Designing a minibinder against a Devosia ChsH2 domain protein

The target is a ChsH2 rubredoxin-like zinc ribbon domain-containing protein from Devosia.

Target sequence: MKRQLTLEYAFEFGALEPYYSAVARGVALASVCEQCGYAAFPARILCPKCASSYVKWKPLLGRAQIVHRTTGAKHEFALVRFDGADTQTVVRLHTIPPHASHGWLIVPRDDLIGLWLGAAASDAGKED

Starting binder sequence: GIRIRIDFIIDEEGDKASVKITITQGGKRLDFEIKVDSKEKGEKLLKLVERISKKIEEQSKTQDPMQLAWELVREGEKIKEEN

Predicted structure:
Amino acid sequence: MKRQLTLEYAFEFGALEPYYSAVARGVALASVCEQCGYAAFPARILCPKCASSYVKWKPLLGRAQIVHRTTGAKHEFALVRFDGADTQTVVRLHTIPPHASHGWLIVPRDDLIGLWLGAAASDAGKED
Amino acid sequence: GIRIRIDFIIDEEGDKASVKITITQGGKRLDFEIKVDSKEKGEKLLKLVERISKKIEEQSKTQDPMQLAWELVREGEKIKEEN
């Protein structure tokens, strides 16, 4: 007998709206805890260090150091730390040389959802 | 908004299992599928799905749930490639 489990989740952007809007433009918008200075990217509305909900927004350069690469069957991922952030996070890699030690947040294209690193900085990081 | 759908299926013999992760945002869609062909890997994959779903339910209001979806995909690929 075939067994099946289906889970479905829908999320509103909520207080994270500035972060999602910035990512759509290729901008690494970090949340900085006003109480302790912890800088998170991806953004966190509740500070993981001190639990304060008072954050301010700070655009980062968009460069990330590659800590560890993981290659799946059809996808390449990396654990990275964005310059200026205290957090590590998993991102997708897009056309980054195998010996590269860093990458740049890129503007999502029509088929790119989430955080992606590419070999070169995006023009979308320019100030509006 | 973001929509995340996780479909876990195990075959009638119990020796083939898969998880499909569908992510939708702004009219864009991304699919991942991880297939395993042993009962042991299928059980590990189910436990992973259950662990990630609990994290999504607990943490998604204060952080980007895409990170939990990537954790599922990354860990699922590791289970597939064991041995």

All structures and outcomes here are computed by a model, and none has been tested experimentally.

What happens with valine in place of Arg3 and arginine in place of Lys28, in the binder's first and third strands?

Prediction: The mutant is about as likely to bind as the baseline, the best design so far, and neither swap is kept. Val3 gives up a salt bridge to the target's Glu8 but packs against Glu8 and Ala10. Arg28 still touches the target's Ile113 and now hydrogen-bonds to the Asp110 backbone. The salt bridge seems dispensable, or its loss is offset.

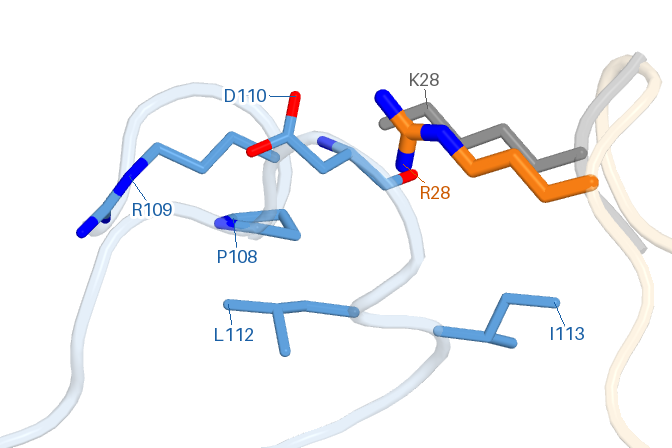
Arginine in place of Lys28 near the target's Asp110 and Ile113, with the old side chain gray, the new one orange and target residues blue. Each close-up shows one of several predicted models, with close polar atoms joined by dashes; the text counts only contacts that most of the models share.

What about glycine in place of Arg5 and alanine in place of Ile9, both in the binder's first strand?

Prediction: The chance of binding is essentially unchanged, and the baseline stays. Position 5 loses its salt bridge to the target's Glu8, and position 9 its packing on Lys2 and Gln4. This strand pairs with the target through backbone hydrogen bonds, which may be why it can spare two side chains.

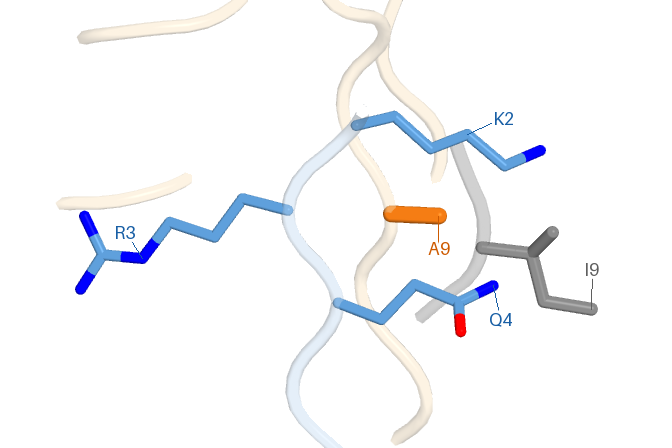
Alanine in place of Ile9, with the target's Lys2, Arg3 and Gln4.

How does the binder fare with tryptophan in place of both Asp11, in a loop, and Leu30, in the third strand?

Prediction: It is no more or less likely to bind, so both swaps are dropped. Trp11, like the aspartate, only grazes the target's Met1 and Lys2. Trp30 reaches further than leucine, hydrogen-bonding to the target's Asp110 and packing on Asp111 and Leu112, but binder Ile2 and Arg5 lose contacts, perhaps cancelling the gain.

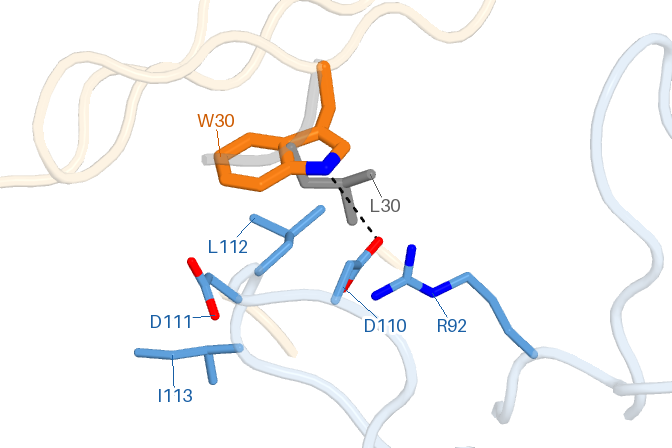
Tryptophan in place of Leu30, with the target's Asp110, Asp111 and Leu112.

What follows from leucine in place of Ile4, in the first strand, and glutamine in place of Glu81, in the second helix?

Prediction: The model finds this mutant more likely to bind, and it becomes the baseline. Leu4 keeps the backbone hydrogen bond to the target's Tyr9 and the packing on Phe11, and adds packing on Tyr9. Gln81 hydrogen-bonds to the target's Thr71 backbone, where glutamate had no stable contact; an amide can donate a hydrogen bond, which a carboxylate cannot. Binder Ser53 also gains a hydrogen bond to Tyr9. Either swap could be responsible.

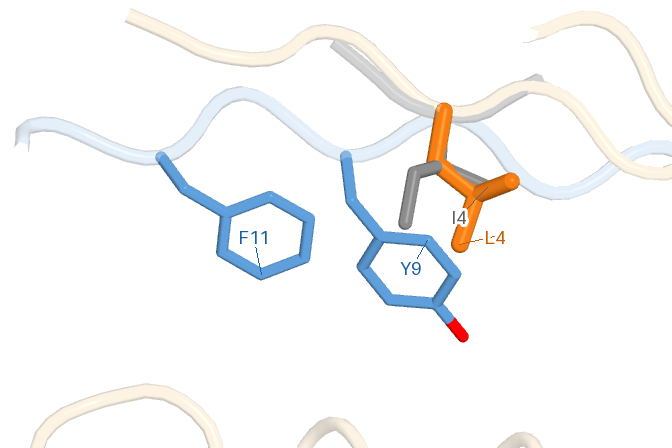
Leucine in place of Ile4, with the target's Tyr9 and Phe11.

What is the effect of lysine in place of Arg5, in the first strand, and alanine in place of Glu12, in the loop after it?

Prediction: Binding becomes far less likely, and the baseline stands. Lys5 packs on the target's Thr6 and Glu8 without arginine's salt bridge. Ala12 trades glutamate's packing and hydrogen bond at the target's Met1 for a backbone-to-backbone bond. Since glycine was tolerated at position 5, suspicion falls on the loss of Glu12.

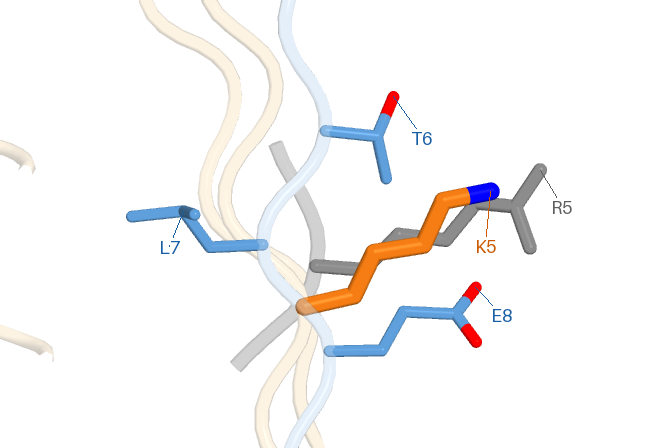
Lysine in place of Arg5, with the target's Thr6, Leu7 and Glu8.

What comes of phenylalanine in place of Arg29, in the third strand, and tyrosine in place of Trp70, in the second helix?

Prediction: The mutant is far more likely to bind, and both swaps enter the baseline. Tyr70 retains tryptophan's packing on the target's Phe77, Val90 and Arg92 and adds Val91 and Gly114, suggesting that the smaller ring sits better there. Phe29 merely brushes the target's Leu112, where arginine made no lasting contact. The contacts point toward Tyr70, but the swaps are not tested separately.

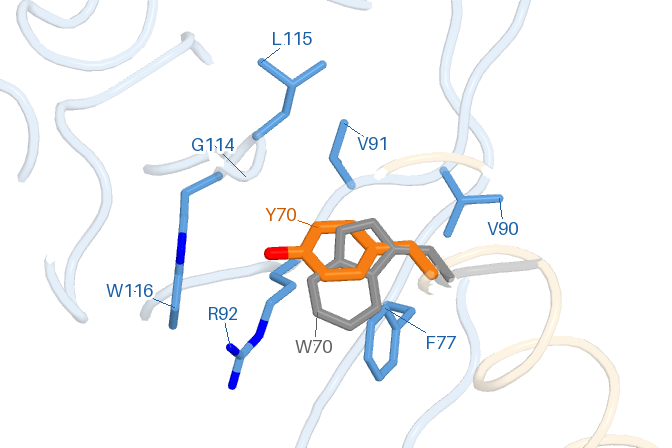
Tyrosine in place of Trp70, with the target's Phe77, Val90, Val91, Arg92 and Gly114.

What happens with valine in place of loop residue Glu12 and isoleucine in place of Met66, in the second helix?

Prediction: The likelihood of binding falls sharply, and neither swap is kept. Val12 still packs on the target's Met1 and adds a backbone bond to it. Ile66 packs on the target's Ile113, which methionine only skimmed. These local gains do not explain the fall, though binder Ile2, Ile10 and Phe32 lose packing on the target's Tyr20, Arg3 and His75, respectively.

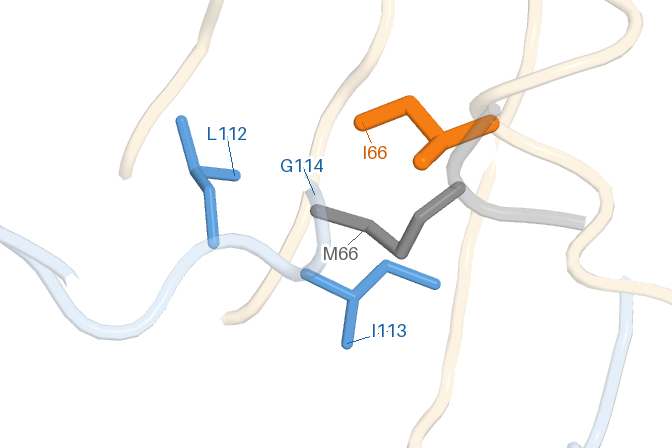
Isoleucine in place of Met66, with the target's Leu112, Ile113 and Gly114.

How about phenylalanine in place of Asp7, in the first strand, and leucine in place of Ile56, in the first helix?

Prediction: This mutant is less likely to bind and is set aside. Phe7 packs on the target's Gln4 but cannot make aspartate's hydrogen bond to Thr6. Leu56 covers the target's Tyr9 and Phe11 as isoleucine did, so the missing polar contact is a plausible cause.

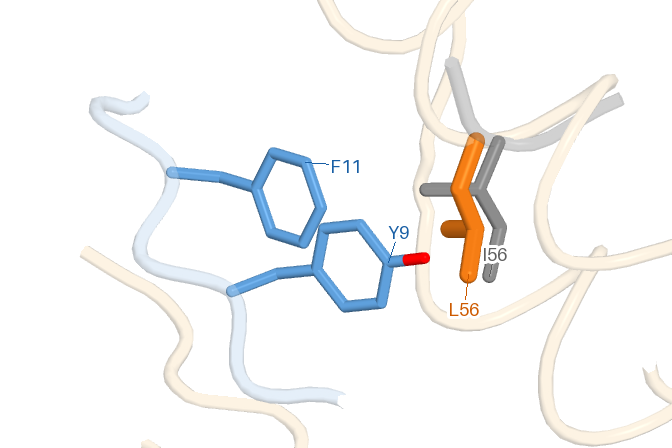
Leucine in place of Ile56, with the target's Tyr9 and Phe11.

What results from leucine in place of Ile6, in the first strand, and methionine in place of loop residue Ser60?

Prediction: The odds of binding hardly move, and the baseline is retained. Leu6 keeps its backbone bond to the target's Leu7 and adds packing there, while Met60 rests on the target's Phe11 as serine did. The extra hydrophobic surface brings no net benefit.

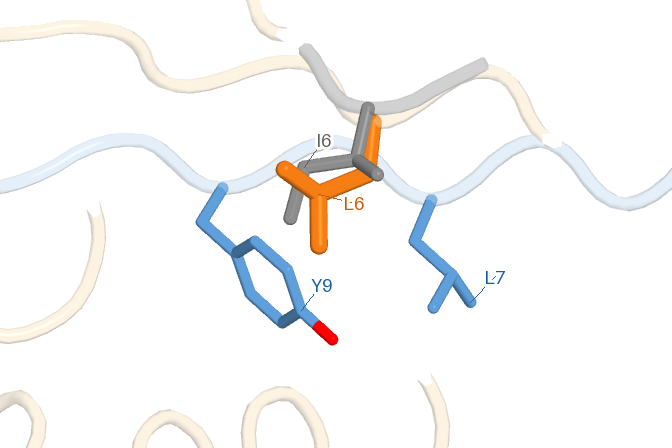
Leucine in place of Ile6, with the target's Leu7 and Tyr9.

What about leucine in place of Gln25, in the second strand, together with isoleucine in place of Met66, in the second helix?

Prediction: Binding is less likely, so the baseline holds. Leu25 packs on the target's Phe13 and Ile113 but loses glutamine's hydrogen bond to the Ile113 backbone. Ile66 again packs on Ile113, and binder Lys28 loses its salt bridge to the target's Asp111. This target loop may need polar partners, although Ile66 has now appeared in two setbacks.

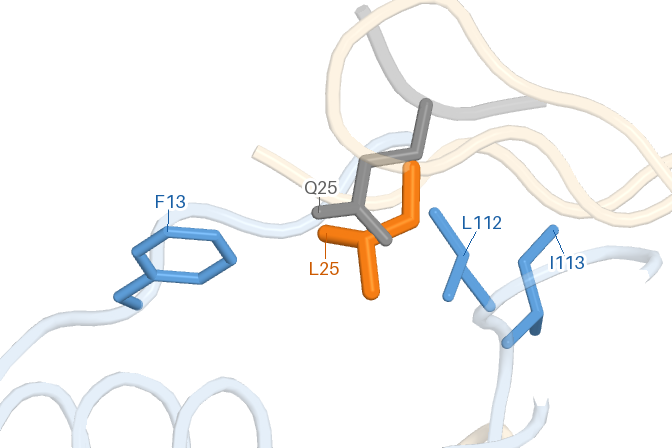
Leucine in place of Gln25, with the target's Phe13, Leu112 and Ile113.

How does the design respond to isoleucine in place of both Phe8 and Gln25, in the first and second strands?

Prediction: It is much less likely to bind, and the swaps are discarded. Ile8 keeps the backbone bond to the target's Leu5 and adds packing. Ile25 touches the target's Leu112 but loses Ile113, hydrogen bond included, and binder Arg74 lets go of the target's Thr70. A role for the Gln25 amide fits both replacements, though losing the Phe8 ring may also matter.

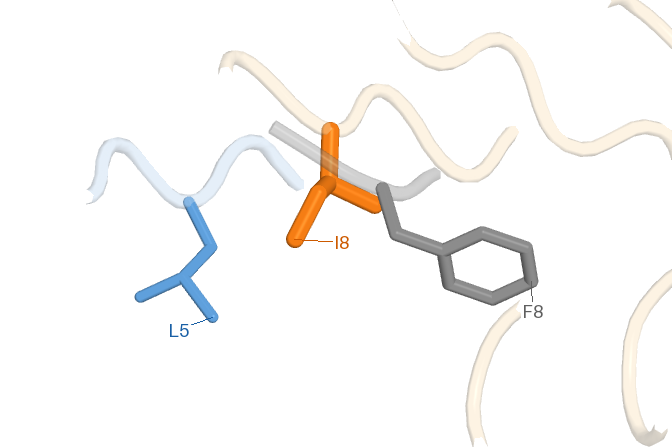
Isoleucine in place of Phe8, with the target's Leu5.

What is the effect of aspartate in place of Glu57, in the first helix, and glutamine in place of loop residue Thr62?

Prediction: The mutant is about level with the baseline and is not adopted. Asp57 stays acidic and, like glutamate, hardly reaches the target's Tyr9. Gln62 loses packing on the target's Ile45 but keeps the backbone bond to it and the contact with Leu46, which apparently suffices.

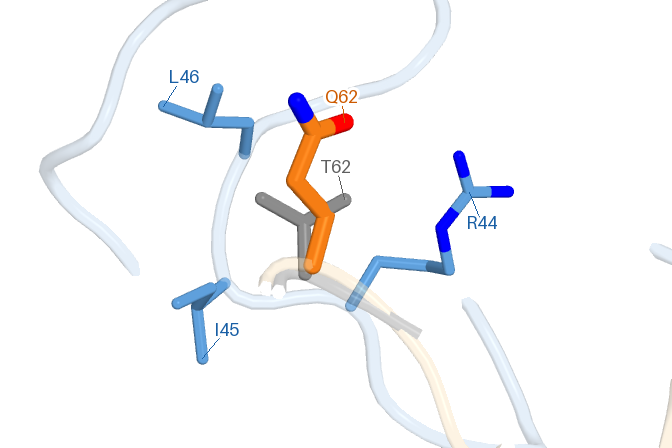
Glutamine in place of Thr62, with the target's Arg44, Ile45 and Leu46.

What follows from glutamate in place of loop residue Asp11 and lysine in place of Glu57, in the first helix?

Prediction: The model makes binding far less likely, and the baseline stays. The longer Glu11 packs on the target's Lys2, which aspartate only grazed, and Lys57 shifts its faint contact from the target's Tyr9 to Leu7. Binder Ile2, Gln25 and Lys28 lose packing. Reversing the charge at 57 may unsettle the binder, but the contacts give no clear cause.

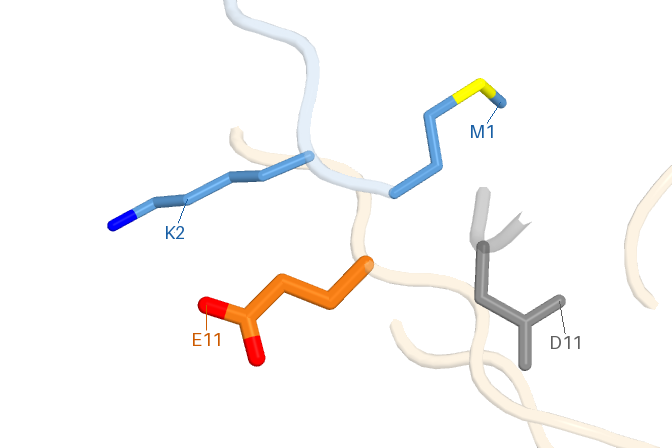
Glutamate in place of Asp11 near the target's Met1 and Lys2, with the old binder laid onto the new pose.

What happens with valine in place of loop residue Thr62 and aspartate in place of Glu77, in the second helix?

Prediction: The chance of binding drops, and neither swap is carried forward. Val62 preserves threonine's contacts with the target's Ile45 and Leu46. The shorter Asp77 hydrogen-bonds to the target's His75 instead of packing on Thr70 and Gly72. That shift may be the cost, along with polar contacts lost by binder Gln25 and Lys28.

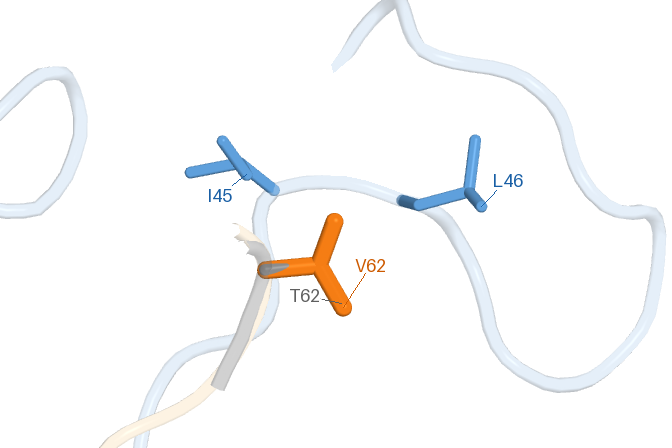
Valine in place of Thr62, with the target's Ile45 and Leu46.

What comes of asparagine in place of loop residue Glu12 and phenylalanine in place of Leu30, in the third strand?

Prediction: This mutant is far less likely to bind and is dropped. Glu12 packed on the target's Met1 and Leu30 on Leu112, but the model cannot place the mutant reliably, so its contacts are unknown. Tryptophan was tolerated at 30 in an earlier baseline, whereas every replacement of Glu12 accompanies a steep fall, making it the likelier cause.

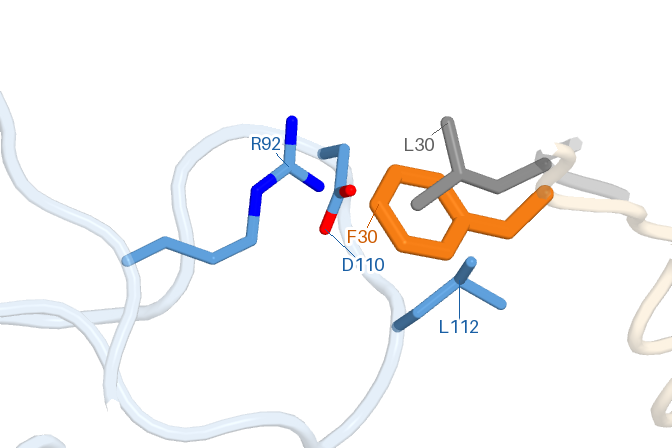
Phenylalanine in place of Leu30, laid onto the earlier design's pose, with the target's Arg92, Asp110 and Leu112.

How about lysine in place of Arg3, in the first strand, and histidine in place of loop residue Gln63?

Prediction: Binding is about as likely as before, and the baseline is unchanged. Lys3 loosens arginine's contact with the target's Ala10, at a position that also accepted valine. His63 packs on and hydrogen-bonds to the target's Arg44 just as glutamine did, so either polar side chain seems to serve.

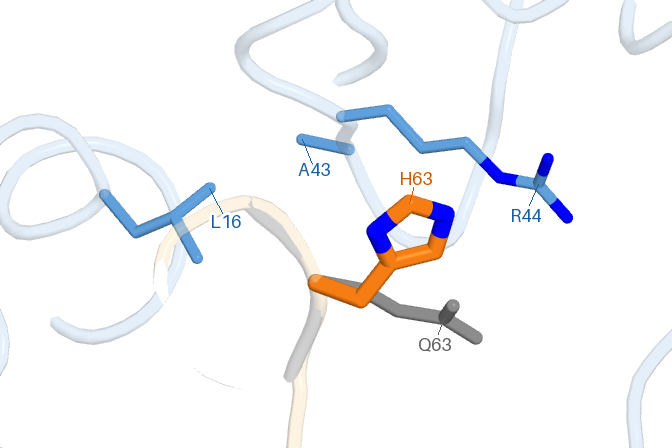
Histidine in place of Gln63, with the target's Leu16, Ala43 and Arg44.

What results from leucine in place of Asp7, in the first strand, and tryptophan in place of Glu57, in the first helix?

Prediction: The mutant is much less likely to bind and is not kept. Binder Leu7, like phenylalanine before it, exchanges the hydrogen bond to the target's Thr6 for packing on Gln4. Trp57 loses even glutamate's faint contact with the target's Tyr9. Both swaps remove an acid, and either could contribute.

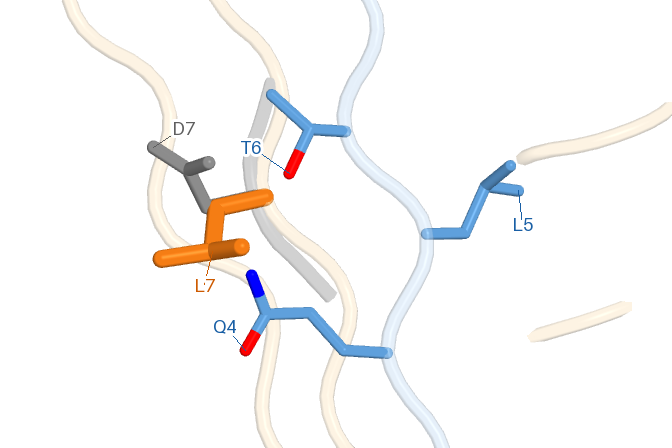
Leucine in place of Asp7, with the target's Gln4, Leu5 and Thr6.

The best design overall carries Leu4, Phe29, Tyr70 and Gln81. By the model, it is far more likely to bind than the starting design, and its interface is confidently predicted.

Final binder sequence: GIRLRIDFIIDEEGDKASVKITITQGGKFLDFEIKVDSKEKGEKLLKLVERISKKIEEQSKTQDPMQLAYELVREGEKIKQEN

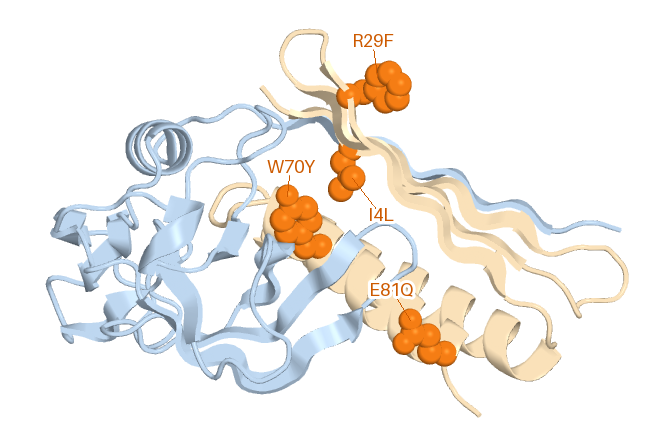
The final complex, with the target pale blue, the binder pale orange and side chains that differ from the start as orange spheres.

The predictions favor a binder whose first strand pairs, through positions 2, 4, 6, 8 and 10, with the backbone of the target's Phe11, Tyr9, Leu7, Leu5 and Arg3. Hydrophobic Ile2, Leu4 and Ile56 cover the target's Tyr9 and Phe11, while binder Phe32, Tyr70 and Val73 gather around its Phe77. Polar groups complete the modelled interface: binder Asp7 meets the target's Thr6, Gln25 the Ile113 backbone, Gln63 Arg44, Asp64 Tyr19 and Tyr20, Arg74 Thr70, and Gln81 the Thr71 backbone.

Binder positions 3, 9, 60 and 63 appear tolerant. The predictions argue against hydrophobic residues at 7 or 25, replacing Glu12, isoleucine at 66, shortening Glu77 and losing the acid at 57, though each warning rests on paired swaps. Extra packing alone is no sure sign of better predicted binding, especially when it costs a hydrogen bond.